A binder for this bacterial HEPN domain-containing protein faces a chemically mixed site. Helices present leucine, valine and tryptophan among lysines and glutamates, while a neighboring loop offers exposed backbone and several acidic side chains. The problem is to cover the nonpolar groups while accommodating charges of both signs close by.

The target sequence is: MDDPKIELVQSWLTKARNDLGSARRLASDPEPYLDIAIYHCQQAAEKALKEFLVYHDIEFEKNHNLSILVDLCKGIEPSFQLFDDAAATLTPYATGYRYPNEFFEPNPDEQEVKEAIQLAQQIFDFIRDHLPEAARPRIK

The starting design, a 69-residue minibinder, is: MEKVNLSDEEIQWLADQIEYLPFDMIKNSEVYQEKDGDVTIYQIELRGGYWLFKAYDDGSPPSMRYQDR

Computed backbone of the complex, before any changes:
Amino acid sequence: MDDPKIELVQSWLTKARNDLGSARRLASDPEPYLDIAIYHCQQAAEKALKEFLVYHDIEFEKNHNLSILVDLCKGIEPSFQLFDDAAATLTPYATGYRYPNEFFEPNPDEQEVKEAIQLAQQIFDFIRDHLPEAARPRIK
Amino acid sequence: MEKVNLSDEEIQWLADQIEYLPFDMIKNSEVYQEKDGDVTIYQIELRGGYWLFKAYDDGSPPSMRYQDR
Repeated sequence: MDDPKIELVQSWLTKARNDLGSARRLASDPEPYLDIAIYHCQQAAEKALKEFLVYHDIEFEKNHNLSILVDLCKGIEPSFQLFDDAAATLTPYATGYRYPNEFFEPNPDEQEVKEAIQLAQQIFDFIRDHLPEAARPRIK
Repeated sequence: MEKVNLSDEEIQWLADQIEYLPFDMIKNSEVYQEKDGDVTIYQIELRGGYWLFKAYDDGSPPSMRYQDR
């Protein structure tokens, strides 16, 4: 792969897919880690949104606010407005369970995590499908 | 902009800020820097394009983008 941008986008979308996989495993374990799982949902969406912006040479701030990132993506692809509510839902999960000091936050319940996984997967799939095959995560 | 030779500490700091550009990739790249008032701008050259990273003295969030040539 000779294009460093395409390599970086593909690599970080792979890490976003790994965040989703981690969220599912952490949520479905007999002793679930719901706080960590829901954090990974936000991380997956954040990575995917930022990589769409990287691919399109769009400037973005270092932040975790998914609504800001979705708004920037709309400048390229207006149908990103479908994710306004998902971005608002997922954004708090970045700060409610900070590394490694989030032990005093109330845990999310199983329903919240299930919804978060669904929303993050939808954002990831949309972005993957709007990028060239070379920028997509490799098929396992 | 002036070509700079960054220390490993500075390279690690950039990698932590950008999150999308590994340490080794920055270390093996030509890096240019300009301080313009309250803004320090880093340009990190890759094959086919470059990263621009802007750090602000006033505590504003840094911003970044990749640019194709």

Every structure and binding outcome here comes from computation, with no experiment behind it. Each step makes a mutation in the binder and compares the result with the current lead, which at first is the starting design.

Q: What does D68Y do in the binder's fourth strand?

A: It is predicted to diminish binding. Asp68 forms a salt bridge with the target's Lys5, although it also lies near the like charges of the target's Asp3 and Asp57. Tyrosine removes both the attraction and the repulsion, and the variant has no reliable modelled pose. A bulky ring may be a poor fit for this polar spot. Asp68 stays.

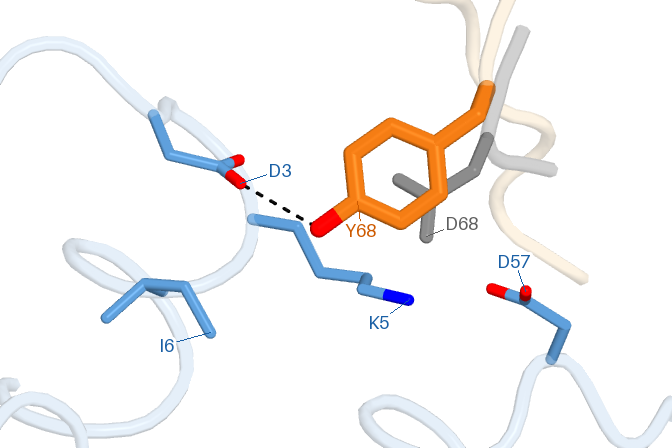
D68Y near the target's Asp3, Lys5, Ile6 and Asp57, with the old side chain in gray, the new one in orange and target residues in blue. Dashes in these pictures mark polar contacts in a single prediction; the text counts only contacts that most of the models share.

Q: What happens when E19D shortens an acidic side chain in a binder loop?

A: Predicted binding is essentially unchanged. Glu19 sits near the target's Glu46, and aspartate keeps the same negative charge near the same neighbor. Removing a methylene apparently leaves that repulsion in place, and the mutation is not kept.

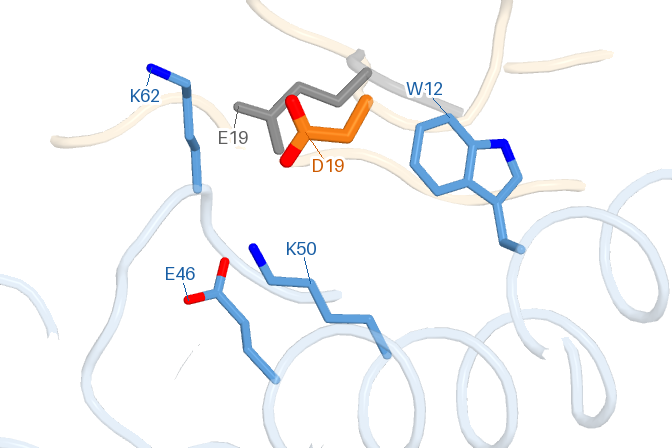
E19D with the target's Trp12, Glu46, Lys50 and Lys62.

Q: How does Y66E fare in the fourth strand?

A: This mutation is predicted to diminish binding sharply. The binder's Tyr66 rests against the target's Lys5. Glutamate could in principle pair with that lysine, but the model cannot place the variant with confidence. Losing the ring's broad surface probably costs more than the charge offers, and Tyr66 remains.

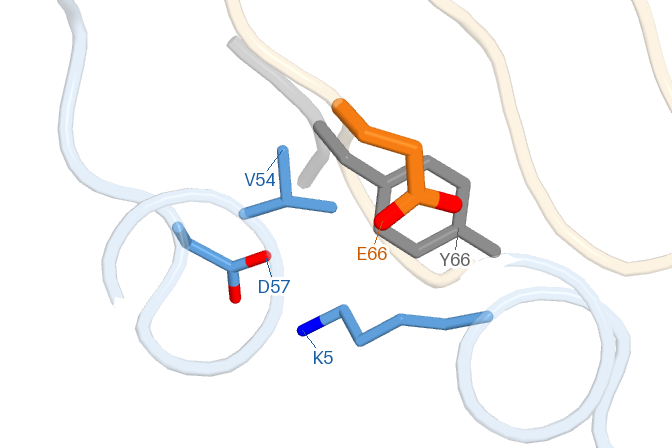
Y66E with the target's Lys5, Val54 and Asp57.

Q: What is the effect of D68I?

A: Isoleucine is predicted to diminish binding, again without a dependable pose. Its branched hydrocarbon side chain can neither replace the salt bridge from Asp68 to the target's Lys5 nor hydrogen bond with the nearby aspartates. Relieving charge repulsion seems insufficient by itself, so the current lead stands.

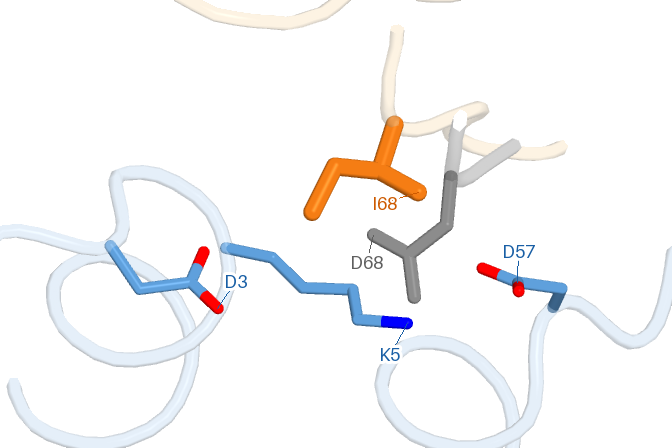
D68I with the target's Asp3, Lys5 and Asp57.

Q: What about Q17F, in the binder's first helix?

A: The aromatic replacement is predicted to diminish binding. Gln17 only grazes the target's Lys62, and with phenylalanine the placement of the binder becomes uncertain. A rigid ring may be awkward here, though so faint an original contact does not explain the result. Gln17 is retained.

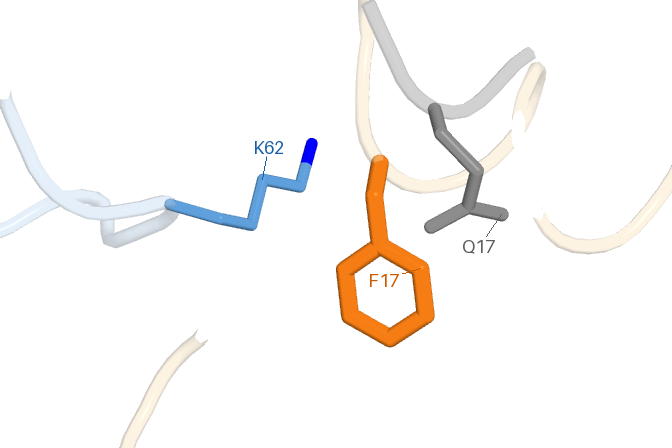
Q17F with the target's Lys62.

Q: What follows when R47A trims a binder loop residue?

A: Predicted binding holds about steady. Arg47 makes a salt bridge with the target's Asp2 and lies against its Pro4, whereas alanine just brushes Pro4. The salt bridge appears to contribute little, as is common for charge pairs exposed to water. With no gain, the current lead keeps Arg47.

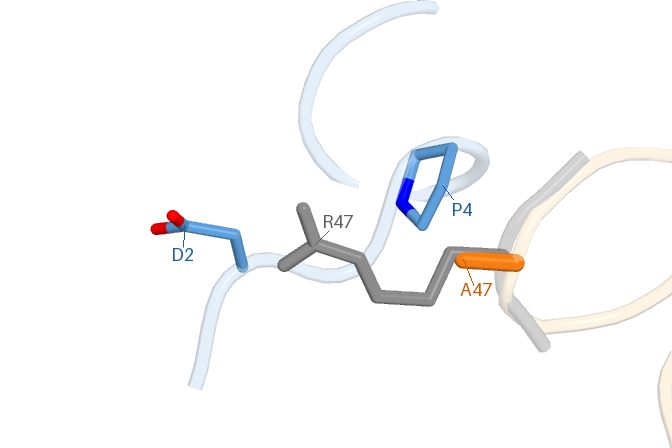
R47A with the target's Asp2 and Pro4.

Q: How does the design respond to Y66D?

A: Aspartate is predicted to diminish binding severely. The contact between Tyr66 and the target's Lys5 gives way to a complex with no trustworthy pose. Aspartate offers even less packing surface than glutamate and is generally unfavorable in a strand, either of which may matter. It is discarded.

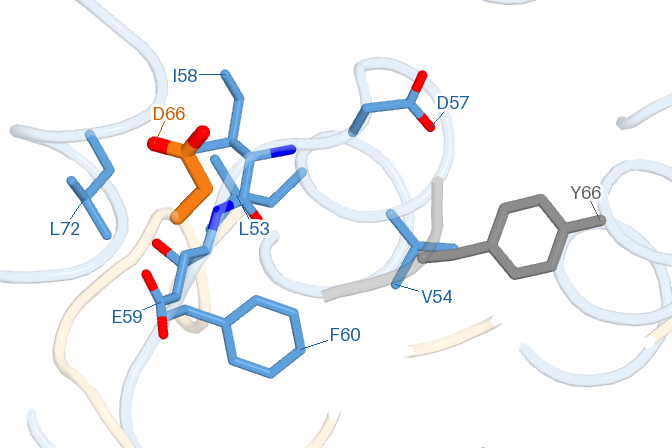
Y66D, with the variant laid onto the earlier design's pose, among target residues including Val54, Asp57, Ile58 and Phe60.

Q: What does a positive charge do at that position, in Y66K?

A: Lysine is also predicted to diminish binding greatly, and no convincing pose emerges. It replaces the ring that lay on the target's Lys5 with a thin, flexible chain. Since charges of both signs fare badly, the lost packing surface is a likelier shared cause than the sign of the charge. Tyr66 stays for the next step.

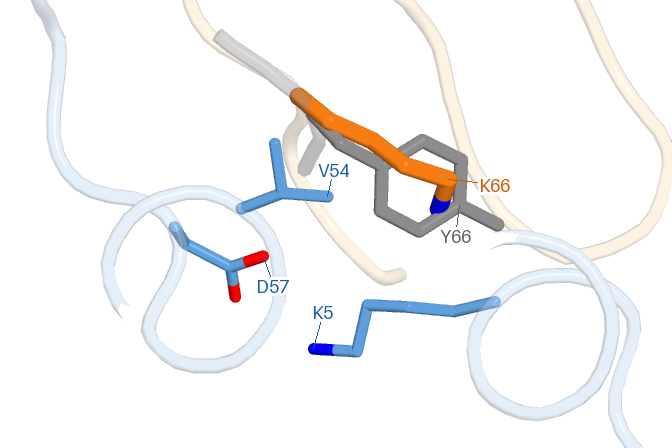
Y66K with the target's Lys5, Val54 and Asp57.

Q: What comes of Q17M in the first helix?

A: The prediction shows little change in binding. Methionine settles against the target's Lys62, which Gln17 hardly reached, and the binder's Glu19 gains a salt bridge to that lysine. The flexible chain seems easier to accommodate than phenylalanine, but the added contacts bring no clear benefit, and it is not adopted.

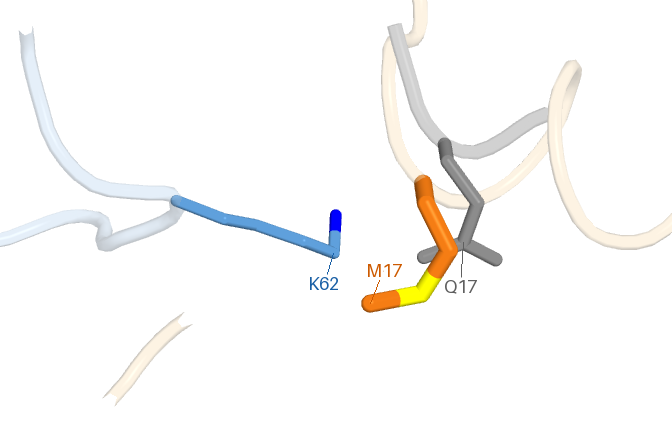
Q17M with the target's Lys62.

Q: How does Y20M, in a binder loop, affect the complex?

A: It is predicted to boost binding substantially. Tyr20 lies against the target's Trp12 and Lys50 and makes a backbone hydrogen bond to Trp12. Methionine keeps these contacts and also reaches the target's Glu51 and Val54, although the binder's Met25 loses touch with the target's Leu8. A flexible nonpolar chain can probably follow this helical surface more closely than a rigid ring. The Y20M design becomes the current lead.

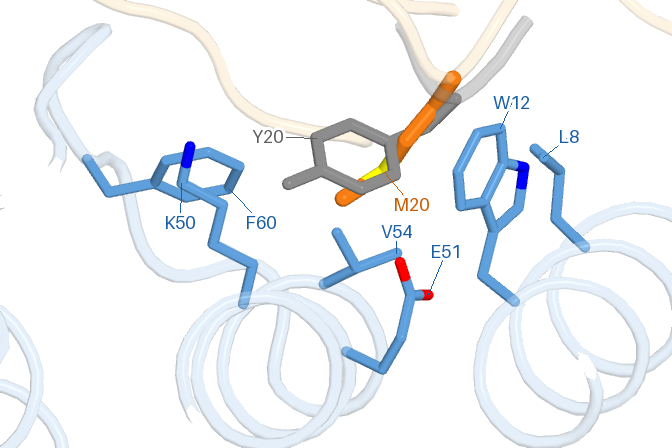
Y20M with the target's Leu8, Trp12, Lys50, Glu51, Val54 and Phe60.

Q: With Met20 in place, what does Y66R do?

A: Arginine is predicted to boost binding. It rests on the target's Lys5 as tyrosine did, despite their like charges, and extends to the target's Val54. The neighboring binder residue Arg65 gains contact with the target's Asp57 and Ile58. Meanwhile, the binder gives up the backbone hydrogen bond from Met20 to Trp12, along with the packing of its Leu21 on Leu8 and its Trp51 on Val54.

Arginine's long chain and flat guanidinium group may replace a ring better than glutamate, aspartate or lysine can. Those were tried before Y20M, however, so the background could also matter. Y66R joins the current lead.

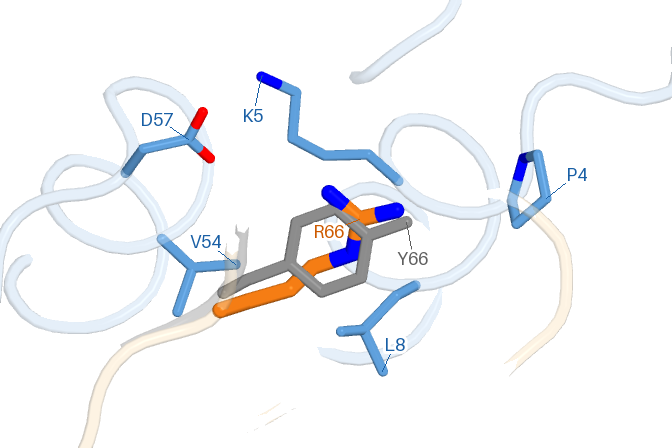
Y66R with the target's Pro4, Lys5, Leu8, Val54 and Asp57.

Q: What is the result of M64F, earlier in the same strand?

A: Phenylalanine is predicted to diminish binding. Like Met64, it makes a backbone-to-backbone hydrogen bond with the target's Phe60 and sits against Phe60 and Lys62. The differences lie elsewhere: the binder's Arg65 loses Asp57 and Ile58, and its Gln17 trades packing on Lys62 for a hydrogen bond. The stiffer, bulkier side chain may shift the strand's fit. Met64 is kept.

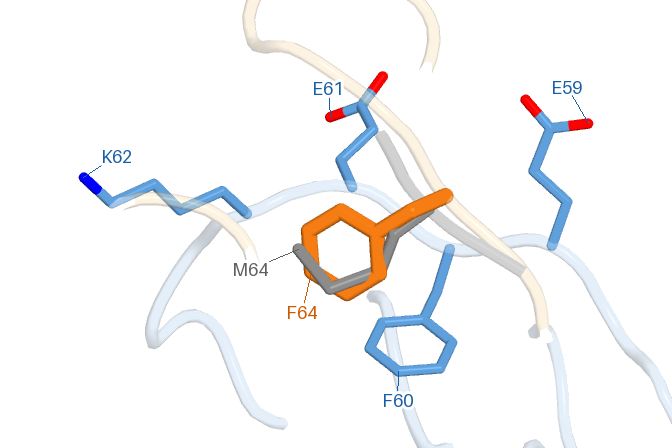
M64F with the target's Glu59, Phe60, Glu61 and Lys62.

Q: How does D68S compare with the current lead?

A: This mutation is predicted to boost binding. Asp68 touches the target's Lys5 and forms a salt bridge with it, but remains near the negative charge of the target's Asp57. Serine hydrogen bonds with both residues and adds a backbone hydrogen bond to Asp57. The like-charge contact between the binder's Arg66 and Lys5 also disappears. A small neutral hydroxyl seems able to serve both charges, which tyrosine's bulk and isoleucine's nonpolar chain may prevent. Ser68 is carried forward.

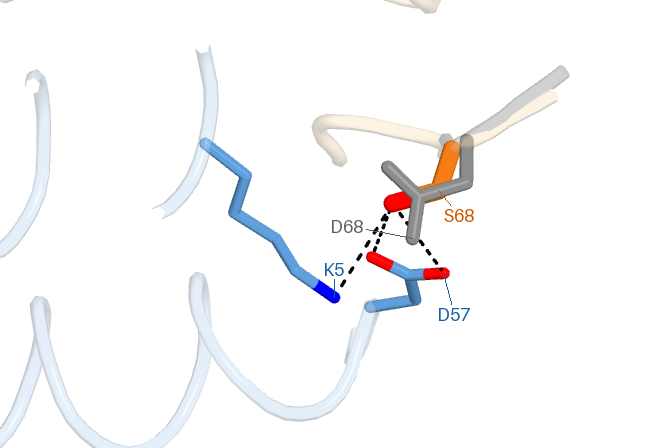
D68S with the target's Lys5 and Asp57.

Q: What changes with S68N?

A: Asparagine is predicted to diminish binding. It merely leans on the target's Lys5, without serine's hydrogen bonds to Lys5 and Asp57. The binder's Gln67 also loses its hold on Asp57, and its Glu19 is again near the target's Glu46. Being neutral and polar is apparently not enough, and size and geometry probably count too. Ser68 remains.

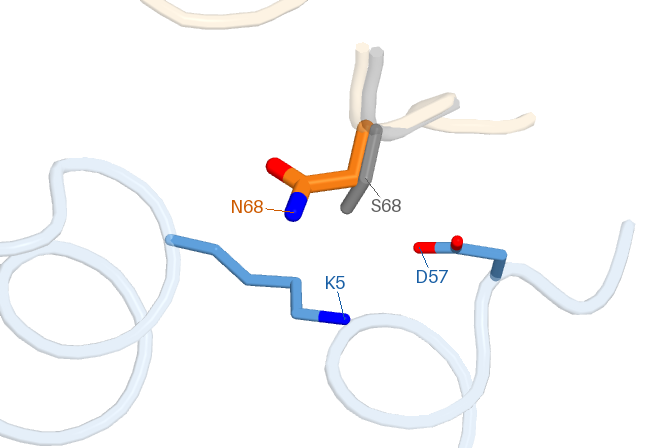
S68N with the target's Lys5 and Asp57.

Q: How does M64E play out beside the target's loop?

A: An acid here is predicted to diminish binding. Glutamate keeps the backbone hydrogen bond and packing with the target's Phe60, but loses methionine's contact with the target's Lys62 and forms no salt bridge to it. The binder's Gln17 also leaves Lys62, while its Trp51 gains contact with the target's Leu8. Taken with M64F, this suggests that the position suits a side chain both nonpolar and flexible. The current lead is unchanged.

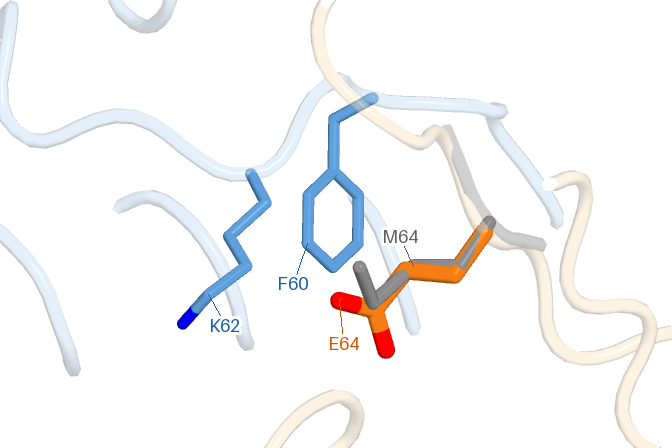
M64E with the target's Phe60 and Lys62.

Q: What does Q67D do in the fourth strand?

A: It is predicted to diminish binding by a wide margin. Gln67 lies against the target's Asp57 and hydrogen bonds with it, whereas aspartate confronts it with a like charge. The binder's Ser68 loses its hydrogen bonds to Asp57 as well, and its Glu19 approaches the target's Glu46. A new salt bridge between the binder's Arg65 and the target's Glu59 does not make up the difference. Repulsion probably unsettles this end of the strand, and Gln67 stays.

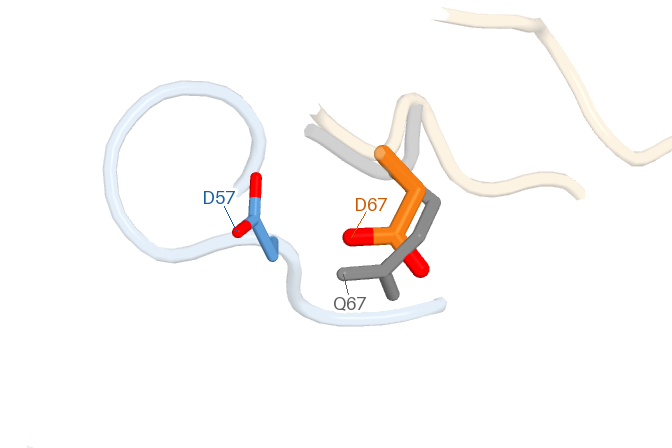
Q67D with the target's Asp57.

The best design overall is Y20M/Y66R/D68S, which has a confidently modelled interface and is predicted to bind far better than the start.

Its sequence is: MEKVNLSDEEIQWLADQIEMLPFDMIKNSEVYQEKDGDVTIYQIELRGGYWLFKAYDDGSPPSMRRQSR

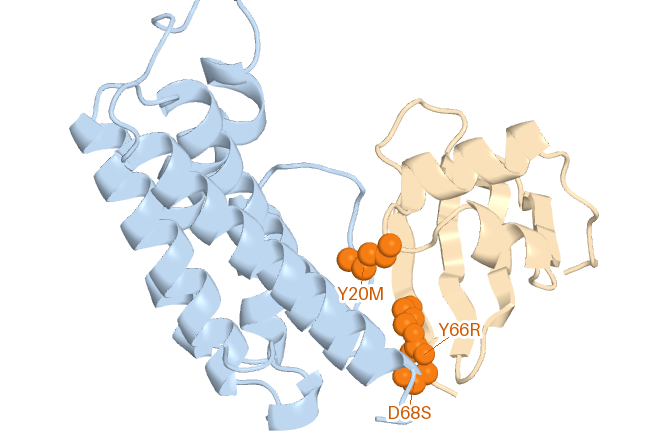
The whole final complex, with the target in pale blue, the binder in pale orange and the side chains that differ from the start as orange spheres.

For this target, the predictions favor a binder strand laid along the loop from Asp57 to Lys62. The binder's Pro62 and Met64 pair their backbones with the target's Lys62 and Phe60, while its Ser63 and Lys54 engage the target's Glu59. Position 64 does best with flexible, nonpolar methionine. The same chemistry at binder position 20 brings the largest predicted gain, covering the target's Leu8, Trp12, Glu51 and Val54 in the final model.

Toward the strand's end, the predictions favor a large side chain at position 66 that packs on the target's Lys5, with arginine also reaching Val54. They favor neutral hydrogen bonding around the target's Asp57, from glutamine at 67 and a small serine at 68 that also meets Lys5. They argue against acids at binder positions 64, 66 and 67, lysine at 66, phenylalanine at 17 or 64, and the larger side chains tried at 68. The salt bridges that the binder's Arg47 and Asp68 make in the starting design appear dispensable, so close packing and well-placed hydrogen bonds look like better guides here than charge pairing alone.